Variants of a nanobody against a VapC family toxin

The target was a bacterial VapC family toxin from a type II toxin-antitoxin system.

Target sequence: MRYLLDTHTLLWWIDGQPLSEEANKVLEDFGNDVLVSVVSRWEISIKESKGRLQPPSDLPELIADSGFDVLPVRWAHARRISELPPHHLDPFDRMLVAQAMEESCVILSRDPHLGAYDVDVVRA

Starting nanobody, numbered sequentially along the chain: QLQLVESGGGLVQAGGSLRLSCTASGSTAMAGWFRQGPGKEREFVAVIIGANGKTYYVDSVKGRFTISRDNAKNTLYLQMNSLKSEDTAVYYCAAKRKYDDTETYWGKGTRVTVSS

Structure prediction before any mutation:
Amino acid sequence: MRYLLDTHTLLWWIDGQPLSEEANKVLEDFGNDVLVSVVSRWEISIKESKGRLQPPSDLPELIADSGFDVLPVRWAHARRISELPPHHLDPFDRMLVAQAMEESCVILSRDPHLGAYDVDVVRA
Amino acid sequence: QLQLVESGGGLVQAGGSLRLSCTASGSTAMAGWFRQGPGKEREFVAVIIGANGKTYYVDSVKGRFTISRDNAKNTLYLQMNSLKSEDTAVYYCAAKRKYDDTETYWGKGTRVTVSS
């Protein structure tokens, strides 16, 4: 099964904070592919520039050391956004939803608003 | 390709200890242990993930087994304490490589027999 971390879930993982039992079962299973979107790196960069976050300088290596793969933004992901219902989500979450639809991913997140979209969510 | 070679299996009395080793031919992102008991399917035992060494265990071994690794030696360990007869199995090392490699690589296994 393919899973896509939202930005907060990635940060909690990197920081060593506890995740839900369901999220831990996803992460411990060798049969799962866990993805991190470039959009999450973009969101982190914006928060960093505003002084609201200081990510580790070796974030790409920490992601690779976790066995997570990086998901780039593709044309199909960007196009899919125009087809999403007009819910009140920020642009980063809308792109993550679009990517999850196109790549057939389940999203790991604590955001209850993702349930409004036609995507599967596992509570982080 | 990633090659994994287990060692350290053997015969041990119940209550005893063994340490398994698995040497990898290269760096791993996610590495762990599985086991297959007589007439049973292969089951998850333990995994260690990431540079910070996050670990997960099947409930039946929590508190008795400890997974660790030495990245400088590309070696994964399983310290097995308070062994029980139900721990008798062939133990397999498993790993994933870093970067866009979804394949799980497997060792050939090392046999652990726990006698009462």

Every structure and every effect described here came from a computed prediction of the interface, not from a measurement.

The first mutant was A31->I, at a binder alanine that only grazed the target's F30. It ranked far lower than the starting design, which remained the baseline. The nanobody could no longer be placed reliably, probably because there was little room for a branched side chain.

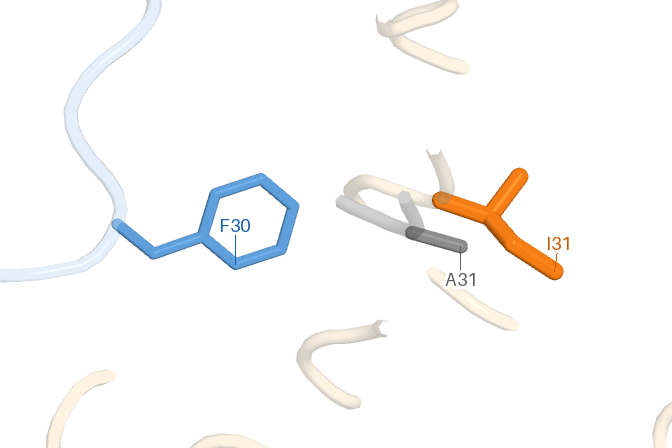
A31->I beside target F30, with the old side chain in gray, the new one in orange and target residues in blue. Here and below, any dashes link polar atoms that lie close in one sampled model; some don't hold up in repeat predictions, and the text doesn't count them.

In A29->I, the same substitution fell on an alanine lying against the target's D65. Predicted binding was much weaker, and no dependable complex emerged. Isoleucine may have been too bulky for so close an approach.

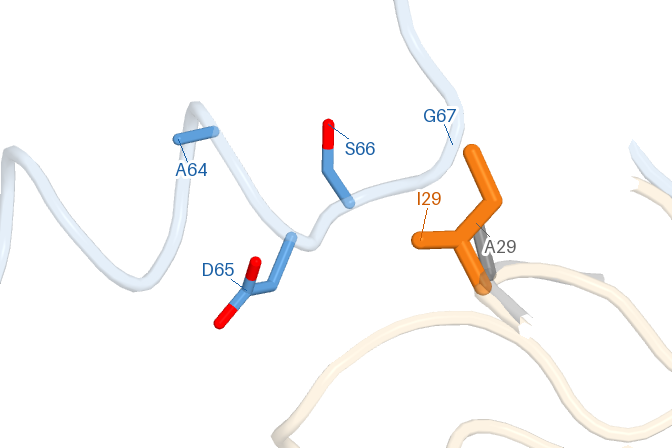
A29->I with target residues A64, D65, S66 and G67.

Next came I49->T, at an isoleucine resting against the target's W13 and S66. This mutant ranked far below the baseline. Its position on the target was uncertain, but the smaller, more polar threonine was plausibly a poor partner for the tryptophan ring.

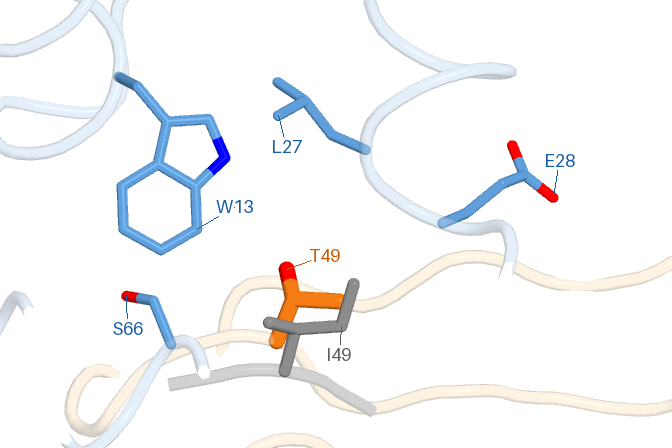
I49->T with target residues W13, L27, E28 and S66.

V47->E replaced a valine in contact with the target's E28 and F30. The mutant was predicted to bind far more weakly, with no trustworthy binding geometry. A likely cause was the negative charge introduced beside both another glutamate and a hydrophobic ring.

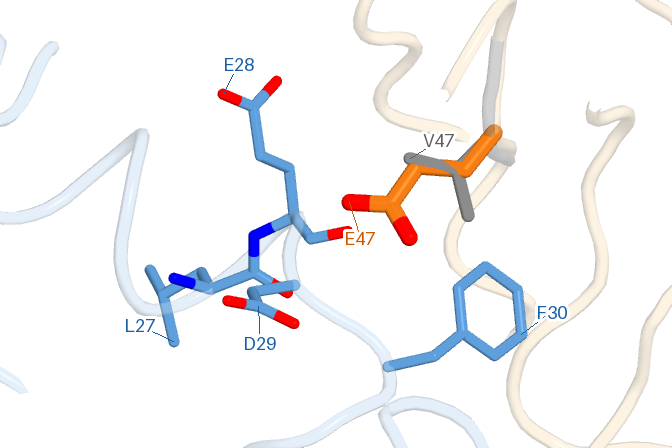
V47->E, laid onto the baseline's pose, with target residues L27 to F30.

With N52->I, the mutation fell on an asparagine that hydrogen-bonded to the backbone of the target's I14. It ranked higher and became the baseline. The isoleucine only brushed the target's W13, I14 and G16. A nonpolar side chain may have suited that patch, although such light contacts did not fully explain the gain.

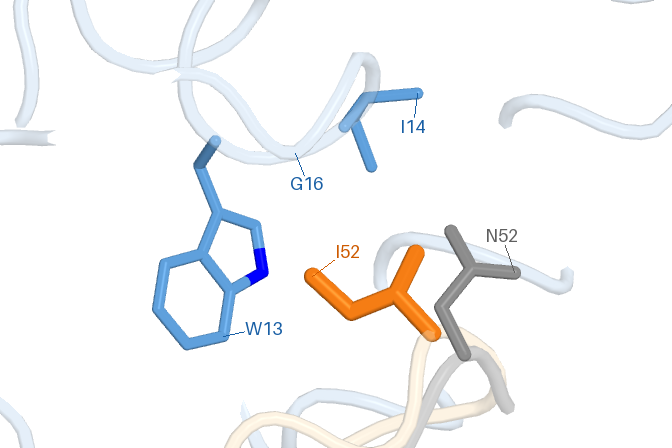
N52->I with target residues W13, I14 and G16.

M30->Q changed a binder methionine that lay against the target's E28 and F30. The mutant ranked much lower, and its placement became unreliable. Glutamine is similar in length but polar, which suggested that this spot beside the phenylalanine needed hydrophobic character.

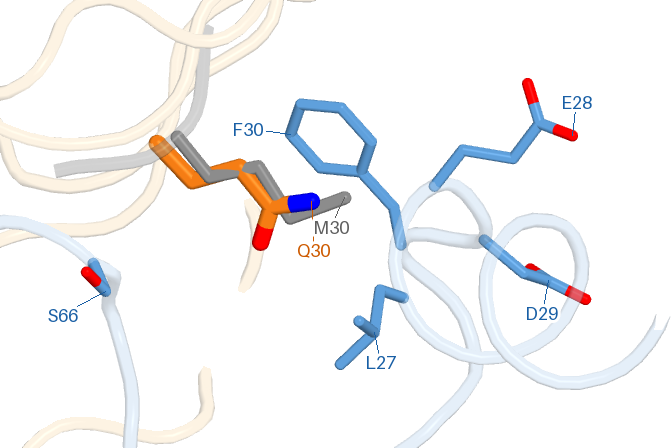
M30->Q with target residues L27 to F30 and S66.

T102->L altered a threonine touching the target's D33. Predicted binding was essentially unchanged, and the baseline kept threonine. Leucine reached the target's D69 as well as D33, but a hydrocarbon presumably had little to gain between acidic side chains.

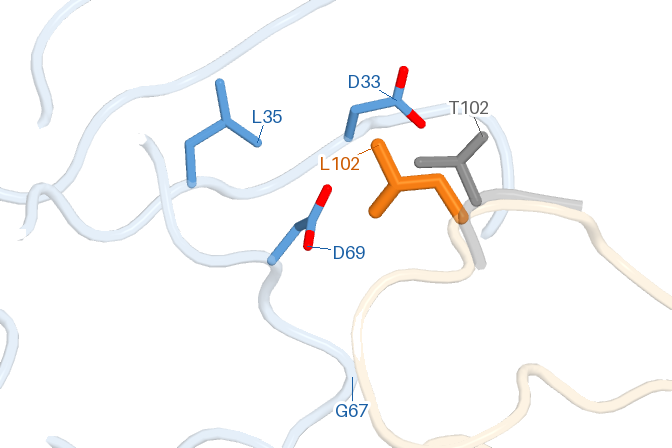
T102->L with target residues D33, L35, G67 and D69.

Y56->R + D101->R changed a tyrosine that hydrogen-bonded to the target's N24 and leaned on N24 and E28, along with an aspartate that skimmed the target's D69. The pair ranked lower. R56 formed salt bridges with the target's E21 and E28, while R101 hydrogen-bonded to the target backbone at L27, D29, N32 and S66 and touched V34 and G67. Binder M30 and I49 also gained contacts, but binder K96 lost its hydrogen bond to the backbone of target N32. The lost bonds and the cost of burying charge may have outweighed the additions, though neither mutation could be singled out.

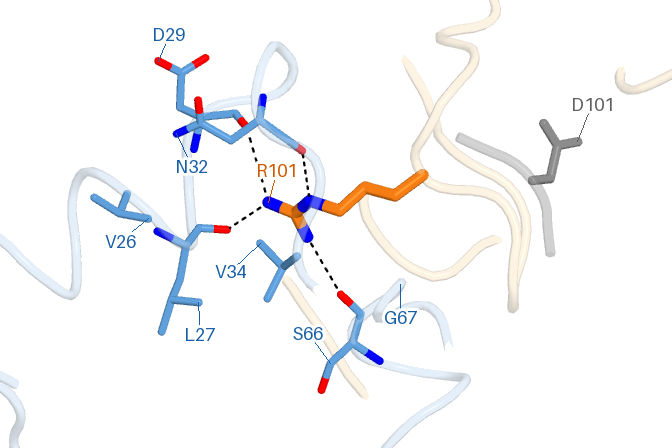
D101->R, with the old binder laid onto the new pose, among target residues including L27, D29, N32 and S66.

In K54->S + Y99->T, the lysine had been lying against the target's W13 and the tyrosine against its A64. This mutant was predicted to bind more weakly. S54 scarcely reached W13, T99 made no consistent contact, and binder K98 also came away from A64. Shortening both side chains probably left too much surface uncovered, with each mutation's share unknown.

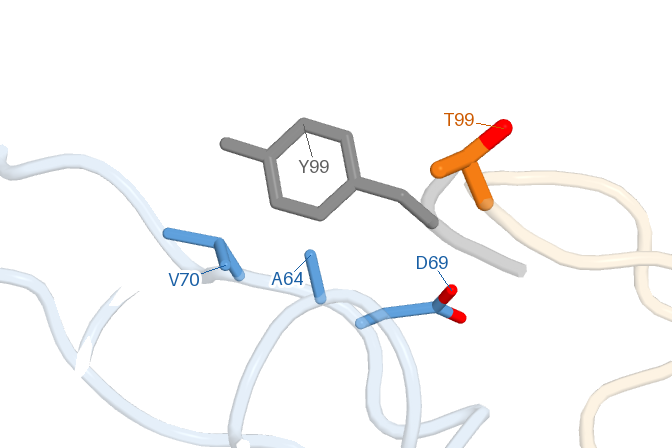
Y99->T with target residues A64, D69 and V70.

D101->P replaced the aspartate at the fringe of the target's D69. The mutant was predicted to bind more tightly and was carried forward as the baseline. Proline settled against the target's G67 and D69. It likely helped by removing a negative charge near an acidic surface, and perhaps by stiffening the binder's loop.

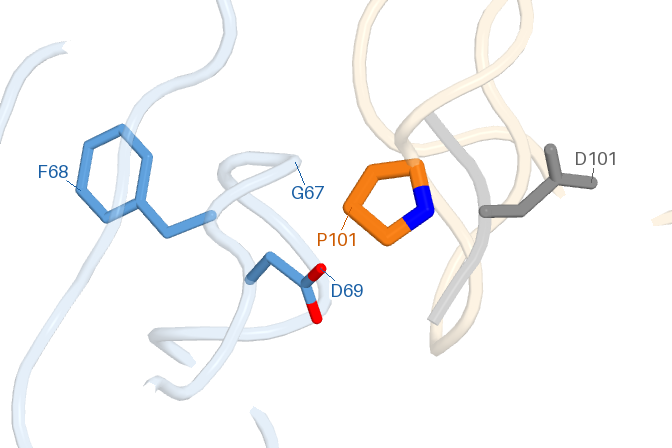
D101->P with target residues G67, F68 and D69.

K54->T + T104->V involved the lysine on the target's W13 and a threonine on its F30. The mutant ranked higher, and both mutations joined the baseline. Each new residue kept the same partner, so the contacts alone gave no explanation. Valine, with a methyl in place of threonine's hydroxyl, may have suited the phenylalanine better, but neither mutation was tested alone.

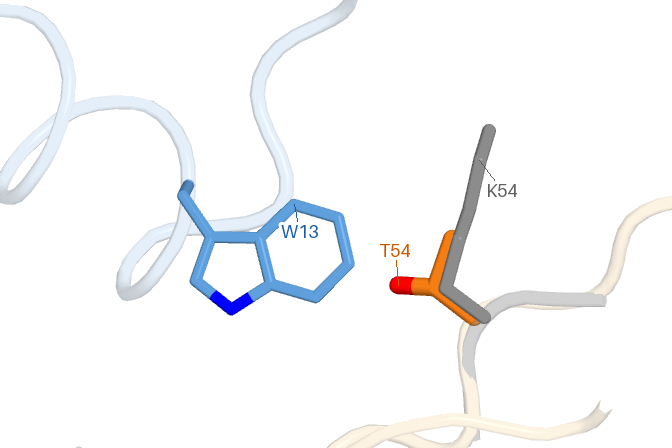
K54->T with target residue W13.

A31->S + Y56->L changed the alanine grazing the target's F30 and the tyrosine that met its N24 and E28. Together they ranked below the baseline. S31 still only skimmed F30, L56 touched N24 and E28 without the hydrogen bond to N24, and binder I49 picked up the target's L27. Losing that bond was one plausible cost, though the serine could also have contributed.

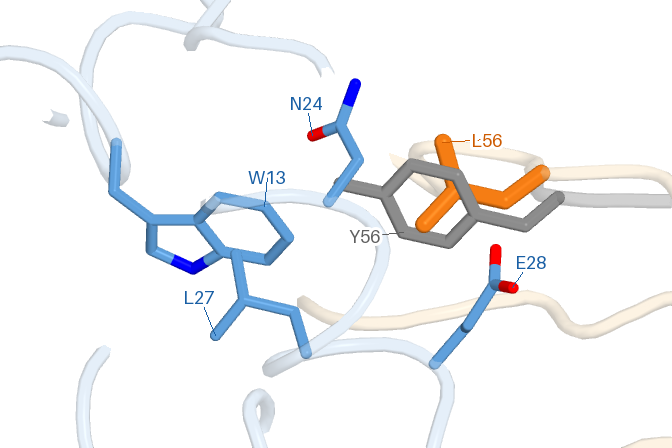
Y56->L with target residues W13, N24, L27 and E28.

I49->V took a single carbon from the isoleucine against the target's W13 and S66. Predicted binding was weaker. Valine kept both partners, so the difference presumably lay in how fully it filled the space between them.

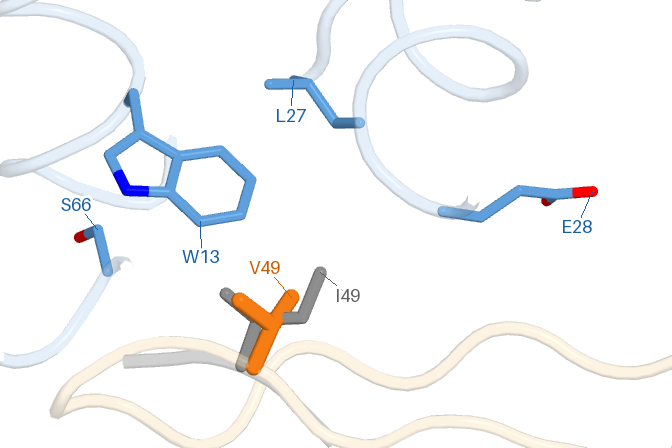
I49->V with target residues W13, L27, E28 and S66.

G32->F put an aromatic ring on a binder glycine that had only faint contact with the target's F30. It ranked far lower and yielded no reliable complex. The ring may have taken space needed by F30 or disturbed the nanobody's own fold.

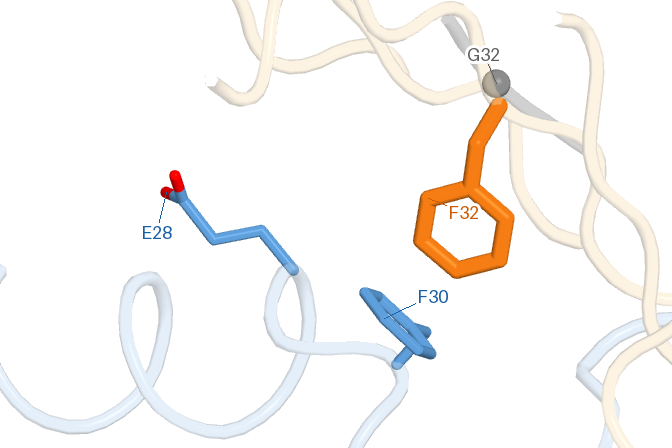
G32->F with target residues E28 and F30.

P101->D restored aspartate where proline lay against the target's G67 and D69. This mutant was predicted to bind much more weakly. The aspartate sat near the like charges of the target's D33 and D69, and binder K98 lost its salt bridge to target E61, although binder I52 gained contact with target I14. This supported the idea that charge repulsion mattered here.

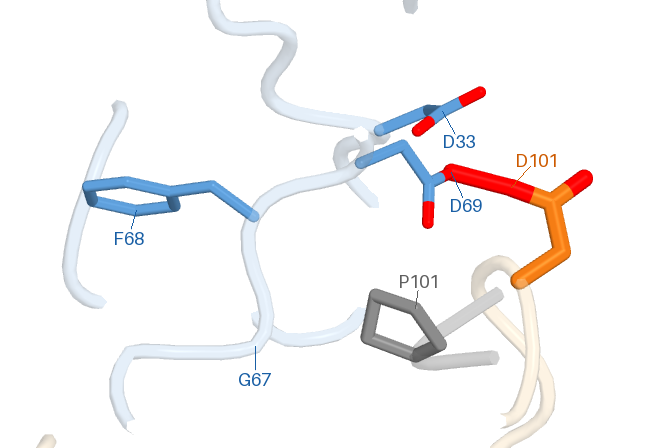
P101->D with target residues D33, G67, F68 and D69.

I49->Y placed a larger, aromatic residue where isoleucine met the target's W13 and S66. It ranked far below the baseline. Tyrosine kept W13 but traded S66 for the target's L27 and E28, and binder K98 no longer pressed against target D65. The ring was probably too large to fit without shifting the interface.

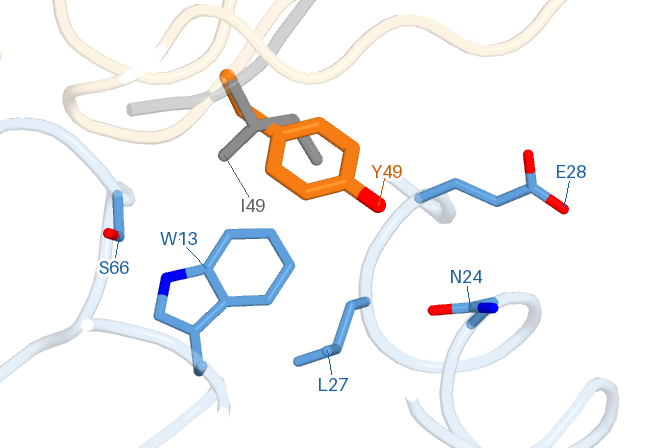
I49->Y with target residues W13, N24, L27, E28 and S66.

I49->R + K98->E changed that same isoleucine, together with a lysine that formed salt bridges with the target's E61 and D65 and lay along A64 and D65. Predicted binding was far weaker. R49 touched the target's W13, S66 and F68 and hydrogen-bonded to the backbone of L27 and S66, while E98 stayed against A64 and D65, now acid beside acid. Binder I52 gained contact with W13, but binder G50 and A51 lost their hold on D65, and Y56 lost its hydrogen bond to target N24. Repulsion and crowding could both have contributed.

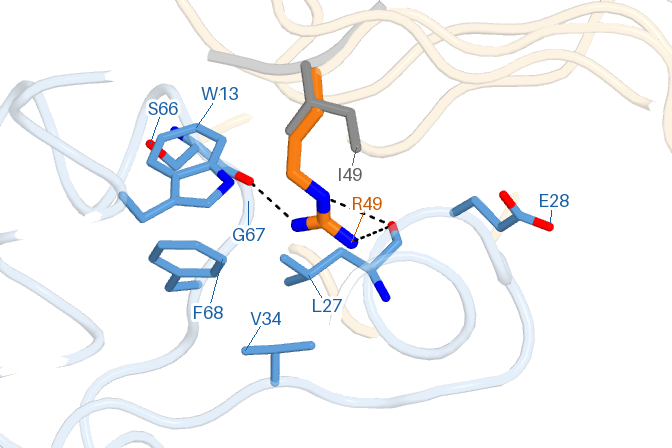
I49->R with target residues including W13, L27, S66 and F68.

The best design overall carried N52->I + K54->T + D101->P + T104->V. It ranked far higher than the start, and its interface was predicted with confidence.

Final sequence: QLQLVESGGGLVQAGGSLRLSCTASGSTAMAGWFRQGPGKEREFVAVIIGAIGTTYYVDSVKGRFTISRDNAKNTLYLQMNSLKSEDTAVYYCAAKRKYDPTEVYWGKGTRVTVSS

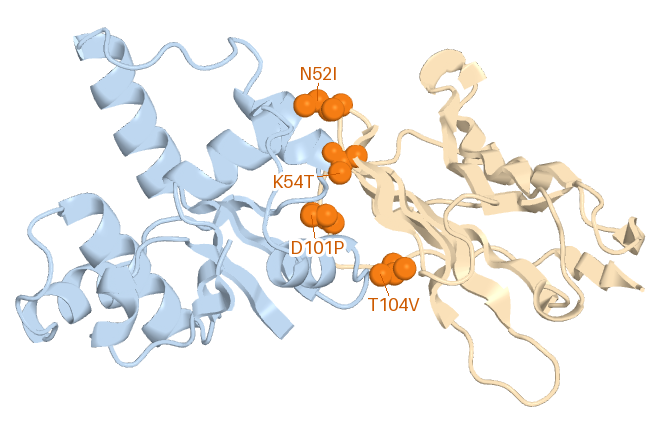
The whole final complex, with the target in pale blue, the binder in pale orange and side chains that differ from the start as orange spheres.

Taken together, the predictions favored a binder that surrounded the target's F30 with largely nonpolar surface, supplied by M30, F34, V47, A94 and V104, while K96 hydrogen-bonded to the nearby target backbone. Against the target's W13 and S66, they preferred isoleucine at binder position 49 to the smaller and larger residues tried. Close by, they favored isoleucine over asparagine at 52, and the best design had threonine at 54 and a tyrosine at 56 bonded to target N24.

Along the target's acidic surface, the favored design paired K98 with target E61 and D65, set Y99 against E61 and A64, held D65 through the backbone of G50, and had an uncharged proline at 101. The predictions argued against bulk at binder positions 29, 31 and 32, against polar or charged replacements at 30 and 47, and against negative charge at 101 and probably 98. They rewarded a close fit and compatible charge more consistently than added hydrogen bonds.